The target was an anti-sigma factor antagonist from Paracoccaceae.

Target sequence: MNVREQERGNVLVLSIDEKRLDAHKAPRLREEIISRIDQGRHLIVIDLAATEFMDSSGLGALVSCLKRLGPQGGIAVASIGSSVSRLFSLTRMNRVFSLHDSVDEAVAQLES

Starting nanobody sequence (numbered sequentially, not by an antibody scheme): EVQLVESGGGLVQAGGSLRLSCVASGITSSLPLLAWYRQPPGNERDWVATIIEDLPIYADSVKGRFTVSRDNAKNTLYLQMNSLEPEDTATYYCWDFTRQIWGQGTLVTVSS

Computed backbone of the complex, before any changes:
């Protein structure tokens, strides 16, 4: 799994280079994000511009990361396609994660 | 084959409590992604609560009064309903997002 990092002030942007985030990829997704949380990163944007599909396993990985982070930080999700957006809506996880059309919007939200 | 069976419904006075159960039978390998919905008489099914990786989320109308929880060892989803109001009268259904199946429903009637 290729993950590109970008620093935007206090916000870490992680661009996930995976077309599908399913049961096969979910453990690595969780590991990549949790490792940055454990290194002290509290404000994280997950850029899913490359992702065309996510199922409940991928969503569970993001939830696990949010639980690890706790109340002191924040995770925003950016650049989601229609299929991924639908998963968040159907599960009501759009009420838990800040969802944004762009990385810039997500960064602005977390810095506010 | 996976089946969802709800139980615990009944008649209760306003201000009372009930605990609903949804047992997922036939589970072989993957933990179900489950939610509670309810259908008031003559109305559409409305979302009540979702739980993913033990992170619960609630509809605004039940927040603070209802608690969703899960016992993974028993493949059972619970809904603890406190401070019940006549408006909570509905058939309550369990929904599995992964398998896209409903349970049969359990009727809750809250009298004034």
């Amino acid at each position: 799994m290729n993950v590109r990092e970008q620093e935007r002030g206090n916000v870490l942007v992680l661009s996930i280079d995976e077309k599908r985030l399913d049961a096969h990829k979910a453990p690595r997704l969780r590991e990549e994000i949790i490792s940055r949380i454990d290194q002290g990163r509290h404000l994280i944007v997950i850029d899913l511009a490359a992702t065309e599909f996510m199922d409940s396993s991928g969503l569970g990985a993001l939830v696990s990361c949010l639980k690890r982070l706790g109340p002191q930080g924040g995770i925003a999700v950016a650049s989601i396609g229609s299929s991924v957006s639908r998963l968040f809506s159907l599960t009501r996880m759009n009420r838990v994660f800040s969802l944004h059309d762009s990385v810039d919007e997500a960064v602005a939200q977390l810095e506010s | 084959e996976v089946q969802l069976v709800e139980s615990g419904g009944g008649l209760v006075q306003a201000g009372g409590s009930l605990r609903l159960s949804c047992v997922a039978s036939g589970i072989t390998s993957s933990l179900p992604l489950l939610a509670w919905y309810r259908q008031p008489p003559g109305n559409e099914r409305d979302w009540v609560a979702t739980i993913i990786e033990d992170l619960p989320i609630y509809a605004d109308s039940v927040k603070g009064r209802f608690t969703v929880s899960r016992d993974n060892a028993k493949n059972t989803l619970y809904l603890q309903m406190n401070s019940l109001e006549p408006e909570d009268t509905a058939t309550y259904y369990c929904w599995d997002f992964t398998r896209q199946i409903w349970g049969q429903g359990t009727l809750v009637t809250v009298s004034s």

All structures and effects on binding described here were computed, not measured in a lab.

## Mutant 1: I57D/F97Y

I57D/F97Y was predicted to weaken binding sharply relative to the parent (the best design so far, here the starting nanobody). The binder's Ile57 in CDR2 had rested against target Arg92, Met93 and Val96, and its Phe97 in CDR3 against target Leu90 and Thr91. The mutant had no reliable binding mode. Both mutations brought polar groups to largely greasy contacts, so either could have been responsible.

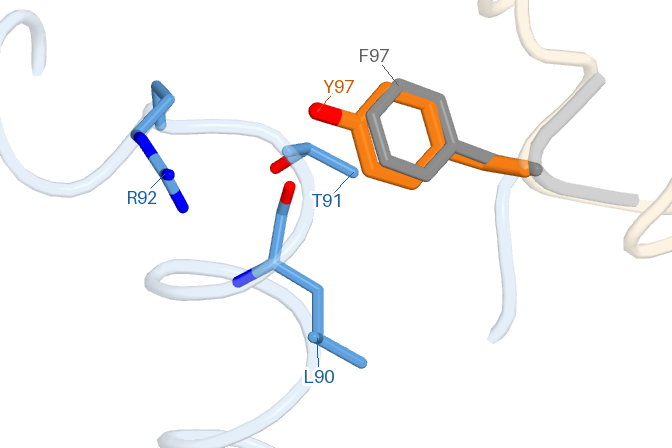
F97Y laid onto the parent's pose near target Leu90, Thr91 and Arg92, with the old side chain gray, the new one orange and target residues blue. Only one of the repeated predictions is pictured each time, with dashes for its possible hydrogen bonds; only those that persist from model to model count as bonds in the text.

## Mutant 2: I52V

I52V left predicted binding about level. Although a methylene shorter, the binder's Val52 in CDR2 touched target Leu59, Val63 and Met93 just as Ile52 had, while binder Ile57 lost touch with target Val96. This hydrophobic patch apparently accepted either branched side chain. The parent was kept.

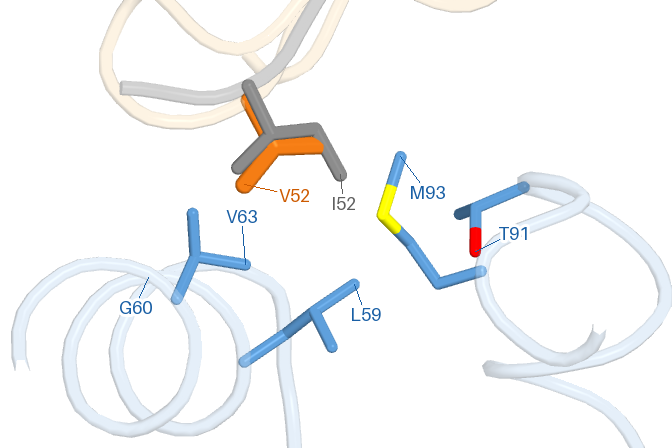
I52V beside target Leu59, Gly60, Val63, Thr91 and Met93.

## Mutant 3: L34M

L34M came out behind in the prediction. The binder's Leu34 in CDR1 had no consistent contact with the target, yet with methionine the complex could not be placed with confidence. The contacts offered no explanation, though leucine may have helped support the loop from within.

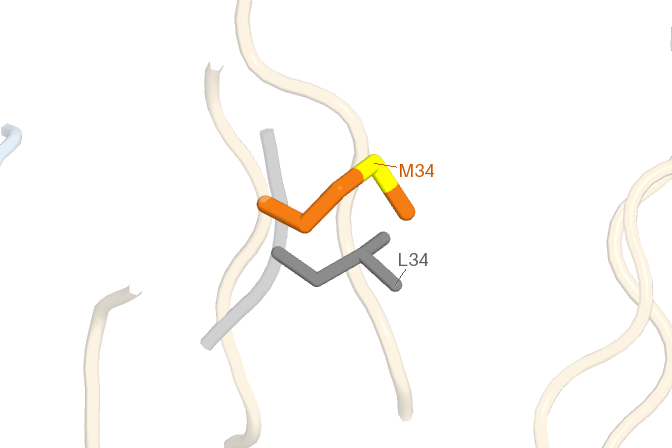
L34M, with no target residue close enough to be drawn.

## Mutant 4: D54Y/F97Q

D54Y/F97Q was predicted to diminish binding greatly, and no dependable pose emerged. The binder's Asp54 in CDR2 had only grazed target Lys67, whereas Phe97 had lain against target Leu90 and Thr91. Trading that ring for a polar amide was a plausible cause, but removing a negative charge near the lysine could also have mattered.

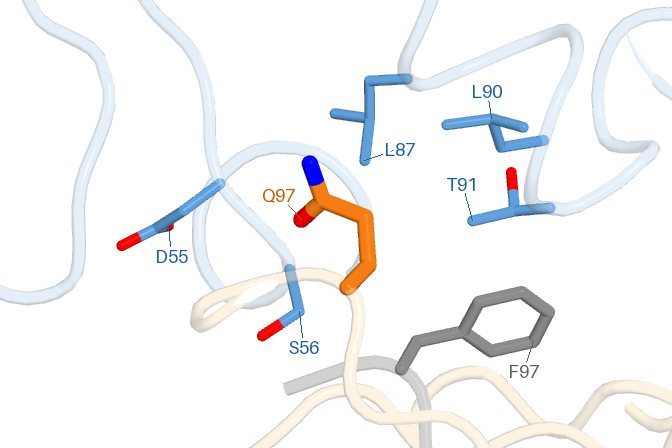
F97Q near target Asp55, Ser56, Leu87, Leu90 and Thr91.

## Mutant 5: D54R/L55I

D54R/L55I fell far behind in the prediction. Arginine put a positive charge on the binder near target Lys67, and isoleucine moved the branch point of binder residue 55, which had leaned on target Val63. Repulsion or a poorer fit might have been at fault, but the pose was too uncertain to tell.

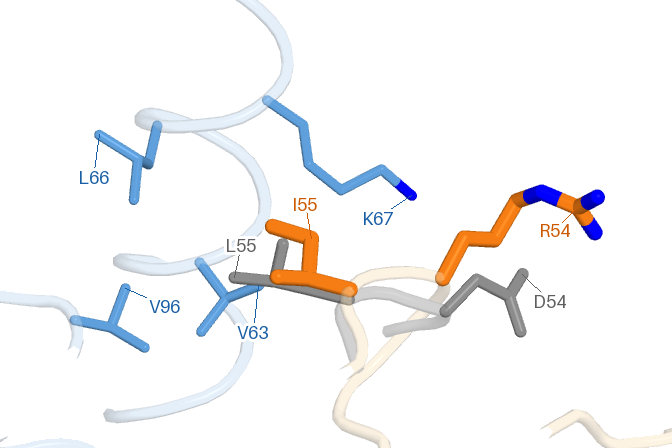
D54R/L55I laid onto the parent's pose near target Val63, Leu66, Lys67 and Val96.

## Mutant 6: T50H/L55V

With T50H/L55V, binding was predicted to weaken substantially. The binder's Thr50 in CDR2 had hydrogen-bonded to the backbone of target Thr91, a bond that the bulkier histidine might not reproduce. Valine also shortened the binder side chain facing target Val63. No convincing complex remained, and the two effects could not be separated.

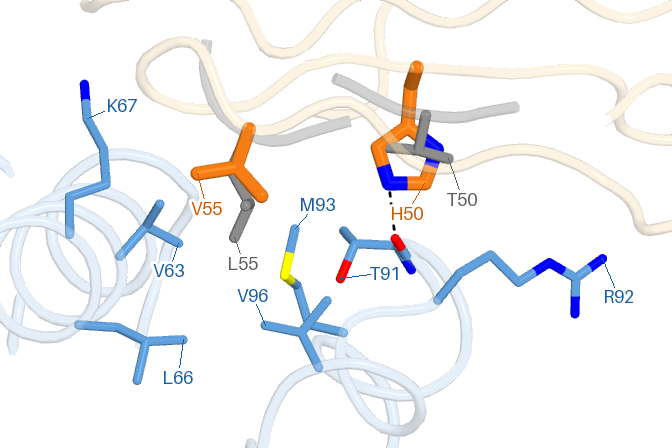
T50H/L55V near target Val63, Lys67, Thr91, Arg92, Met93 and Val96.

## Mutant 7: I57S

I57S alone was predicted to diminish binding severely, leaving the nanobody without a settled position. A small, polar serine offered little to replace isoleucine's packing against target Arg92, Met93 and Val96. This suggested that binder position 57 needed a hydrophobic side chain, which also fitted the result with aspartate in mutant 1.

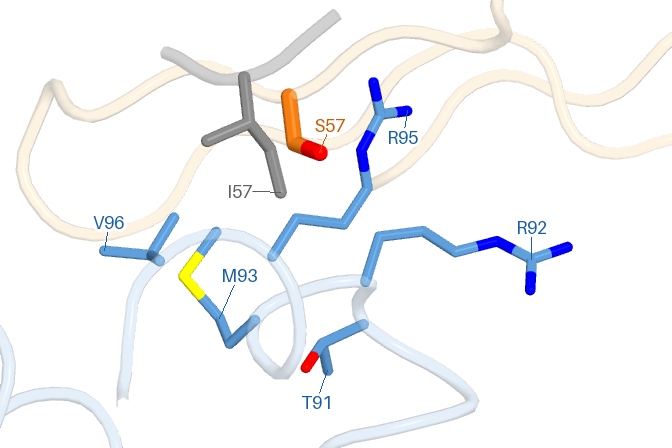
I57S beside target Thr91, Arg92, Met93, Arg95 and Val96.

## Mutant 8: I57V

For I57V, predicted binding was essentially unchanged. The binder's Val57 held on to target Met93 and met Arg95 in place of Arg92 and Val96. Unlike serine, valine preserved a branched, nonpolar surface, which was probably enough. The starting design remained the parent.

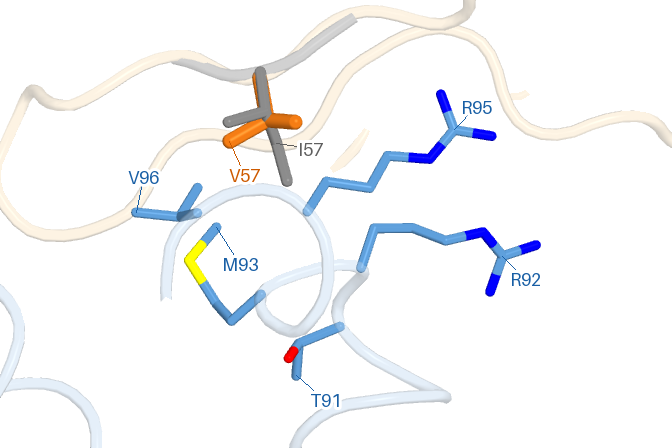
I57V beside target Thr91, Arg92, Met93, Arg95 and Val96.

## Mutant 9: L33D/I52T

L33D/I52T came out well behind in the prediction, with no trustworthy pose. The binder's Leu33 in CDR1 had pressed against target Ser56, and aspartate introduced a charge there. Threonine resembles the valine tolerated at binder position 52, but would have presented a hydroxyl to target Leu59, Val63 and Met93. Burying either polar group could have been costly.

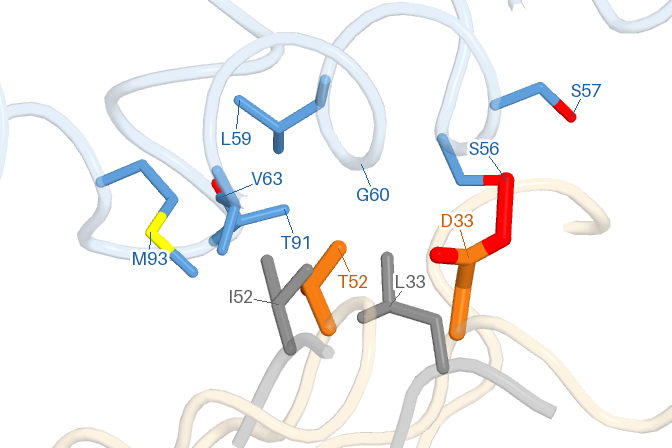
L33D/I52T near target Ser56, Ser57, Leu59, Gly60, Val63 and Met93.

## Mutant 10: L33A/I52V

L33A/I52V was predicted to strengthen binding greatly and became the new parent. The binder's Ala33 only brushed target Ser56, but neighboring Pro32 now settled against target Ser56 and Ser57, and binder Thr50 added packing against target Thr91. Val52 kept its hydrophobic partners. In exchange, binder Glu53 lost its contact with target Val63 and its backbone hydrogen bond to Lys67, and binder Ile57 left target Val96.

Since I52V alone had been neutral, the gain probably came from L33A, by itself or together with the valine. Removing leucine's bulk may have let CDR1 sit closer to the target helix.

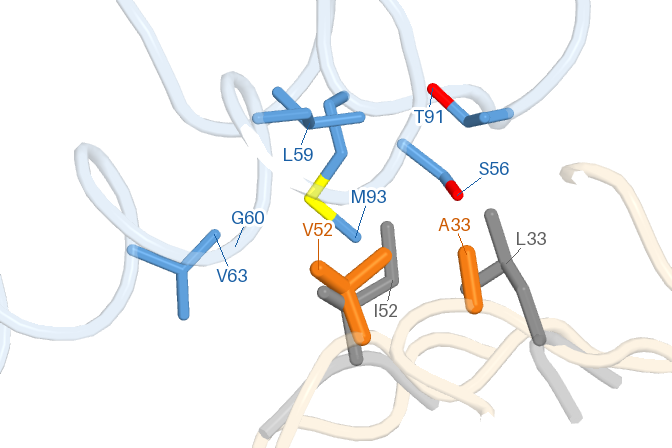
L33A/I52V near target Ser56, Leu59, Gly60, Val63, Thr91 and Met93.

## Mutant 11: F97L

On the new parent, F97L was predicted to weaken binding by a wide margin. The binder's Leu97 still reached target Leu90 and Thr91. Binder Asp54 even gained packing and a salt bridge with target Lys67, and binder Leu55 met target Met93. These contacts did not account for the drop, but phenylalanine's broad, flat ring may have fitted in a way that leucine could not.

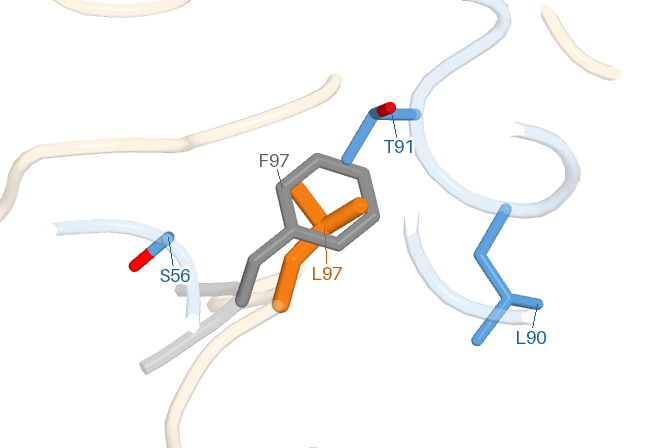
F97L beside target Ser56, Leu90 and Thr91.

## Mutant 12: S29G/E53V

S29G/E53V made no real difference to predicted binding. Binder position 29 in CDR1 had no lasting target contact as either serine or glycine. In CDR2, Val53 kept glutamate's contact with target Gly60 and added Val63, while binder Asp54 formed a salt bridge with target Lys67. Neither mutation was carried forward.

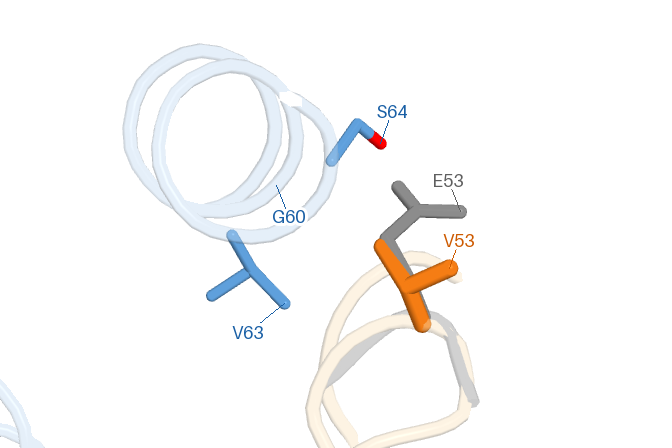
E53V beside target Gly60, Val63 and Ser64.

## Mutant 13: E53V

E53V on its own also came out even with the parent in the prediction, and was not adopted. The binder's Val53 again lay against target Gly60 and Val63. Because a charged and a nonpolar residue served equally well, this position probably needed only some side-chain carbon against the helix.

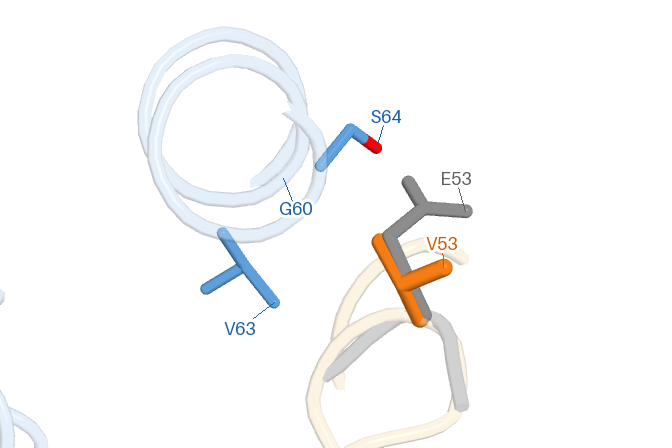
E53V near target Gly60, Val63 and Ser64.

## Mutant 14: F97R

F97R was predicted to diminish binding drastically, and the nanobody lost any well-defined placement. A flexible, charged side chain replaced the binder's ring against target Leu90 and Thr91. Arginine has ample bulk, so size alone was apparently not what this largely nonpolar spot required.

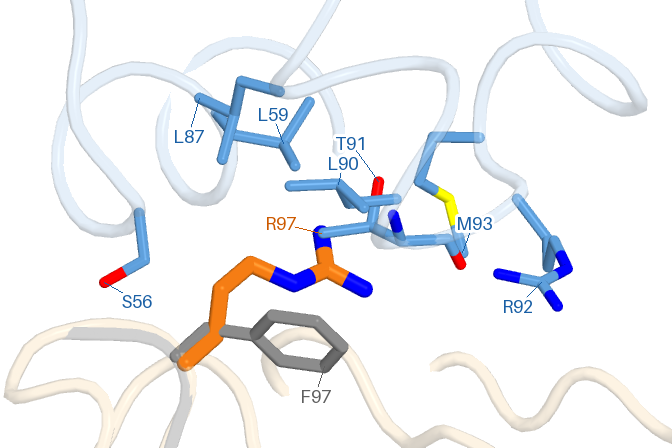
F97R laid onto the parent's pose near target Ser56, Leu59, Leu87, Leu90, Thr91 and Arg92.

## Mutant 15: P32T/F97I

The prediction put P32T/F97I far behind the parent. The binder's Thr32 kept proline's contact with target Ser56 but not Ser57, while Ile97 still touched target Leu90 and Thr91. Binder Val52 picked up target Thr91, and binder Tyr58 lost its backbone hydrogen bond to target Arg95. The result echoed F97L, although losing proline's rigidity in CDR1 may have contributed too.

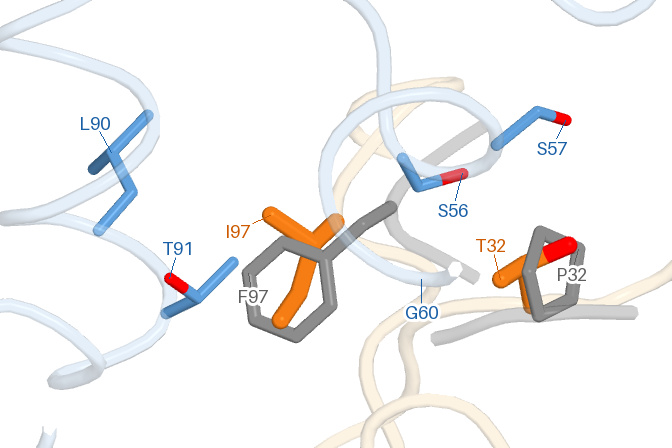
P32T/F97I near target Ser56, Ser57, Gly60, Leu90 and Thr91.

## Mutant 16: A33P/F97K

A33P/F97K was predicted to weaken binding heavily and gave no credible pose. Lysine, like arginine, put a charge where the binder's Phe97 had met target Leu90 and Thr91, which might have been enough. Proline could also have strained CDR1 near target Ser56, but it was not tested alone.

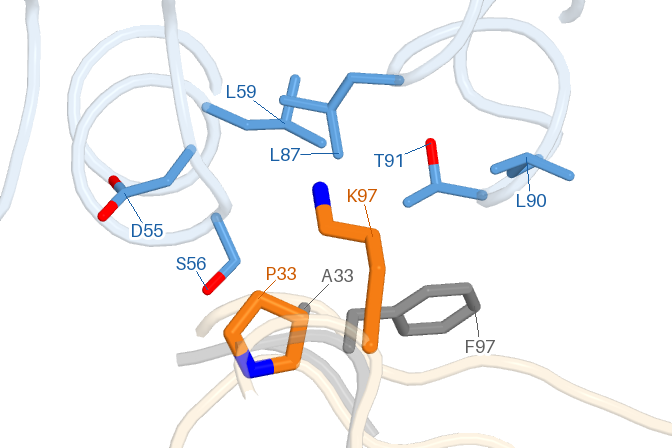
A33P/F97K laid onto the parent's pose near target Asp55, Ser56, Leu87, Leu90 and Thr91.

## Mutant 17: I57V

Made this time on the L33A/I52V parent, I57V was predicted to boost binding and was carried forward. The binder's Val57 retained target Met93 but gave up Arg92. Binder Glu53 regained target Val63, while framework Asp60 lost its salt bridge with target Arg95.

The contacts did not clearly explain the gain. The same mutation had been neutral in mutant 8, so the shorter side chain perhaps helped only once the earlier mutations had adjusted how the nanobody sat.

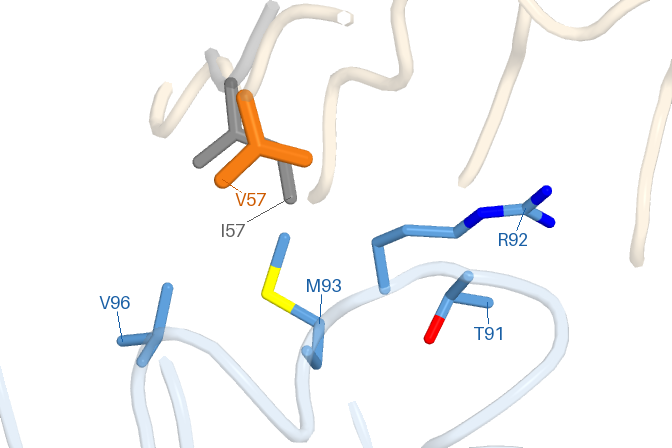
I57V beside target Thr91, Arg92, Met93 and Val96.

## Mutant 18: A33T/A59L

Against the updated parent, A33T/A59L was predicted to diminish binding considerably. The binder's Thr33 made only glancing contact with target Ser56 and Thr91, and Pro32 lost target Ser57. Leu59 in the binder's CDR2 skimmed target Arg95, as alanine had. That arginine gained packing from binder Val57 and recovered its salt bridge with binder Asp60, to no net benefit. Extra bulk at position 33 may have pushed CDR1 away, though leucine's role was not isolated.

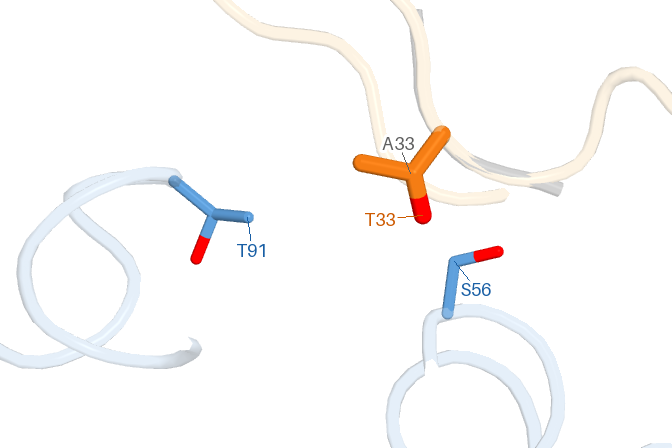
A33T beside target Ser56 and Thr91.

## Mutant 19: A59R

A59R had no appreciable effect on predicted binding, and the parent stayed. The binder's Ala59 had scarcely reached target Arg95, and arginine made no persistent target contact, probably pointing into solvent. This tolerance for a large residue made A33T the likelier cause of the drop in mutant 18, without proving it.

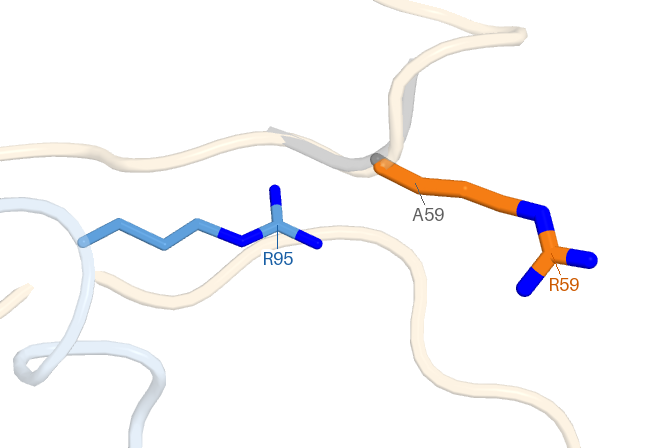
A59R near target Arg95.

## The final design and the target's preferences

The best design overall was mutant 17, carrying L33A/I52V/I57V. It came out far ahead of the starting nanobody in the prediction, with a confidently modelled interface.

Final sequence: EVQLVESGGGLVQAGGSLRLSCVASGITSSLPALAWYRQPPGNERDWVATIVEDLPVYADSVKGRFTVSRDNAKNTLYLQMNSLEPEDTATYYCWDFTRQIWGQGTLVTVSS

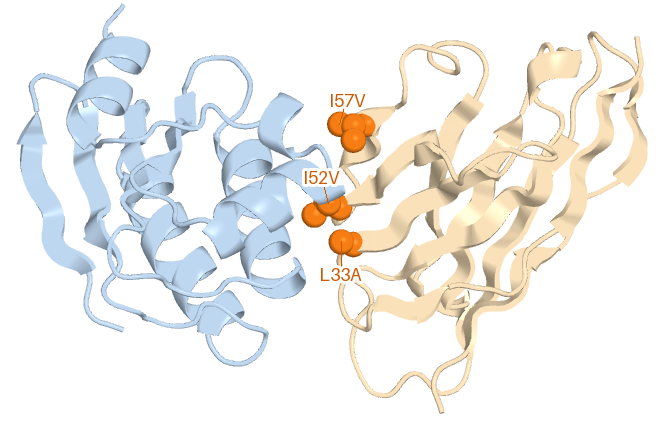
The final complex, with the target pale blue, the binder pale orange and side chains that differ from the start as orange spheres.

The predictions favored compact, nonpolar side chains in CDR2 against the target's hydrophobic helical surface. Binder Val52 covered target Leu59, Val63 and Met93, binder Val57 sat on Met93, and binder Leu55 reached Val63 and Val96. In CDR1 they favored a small residue, alanine, at position 33, with Pro32 resting on target Ser56 and Ser57. In CDR3 they favored Phe97 against target Leu90 and Thr91. Every mutant that replaced it fell far behind, including those with only leucine or arginine substituted.

Hydrogen bonds ran from binder Thr50 to the backbone of target Thr91, from binder Thr98 to target Ser56, and through a backbone link between binder Tyr58 and target Arg95. Framework Trp47 lay against target Arg92 and Arg95. None of these binder residues was varied alone, so their individual worth remained unknown.

Binder positions 29, 53 and 59 tolerated some change, and added salt bridges to target Lys67 or Arg95 did not accompany better predicted binding. The predictions argued against polar residues at binder position 57, probably also at 52, and against bulk at 33 or replacing Leu34 with methionine. Overall they favored keeping the ring at 97 and trimming the side chains at 33, 52 and 57 while leaving them nonpolar.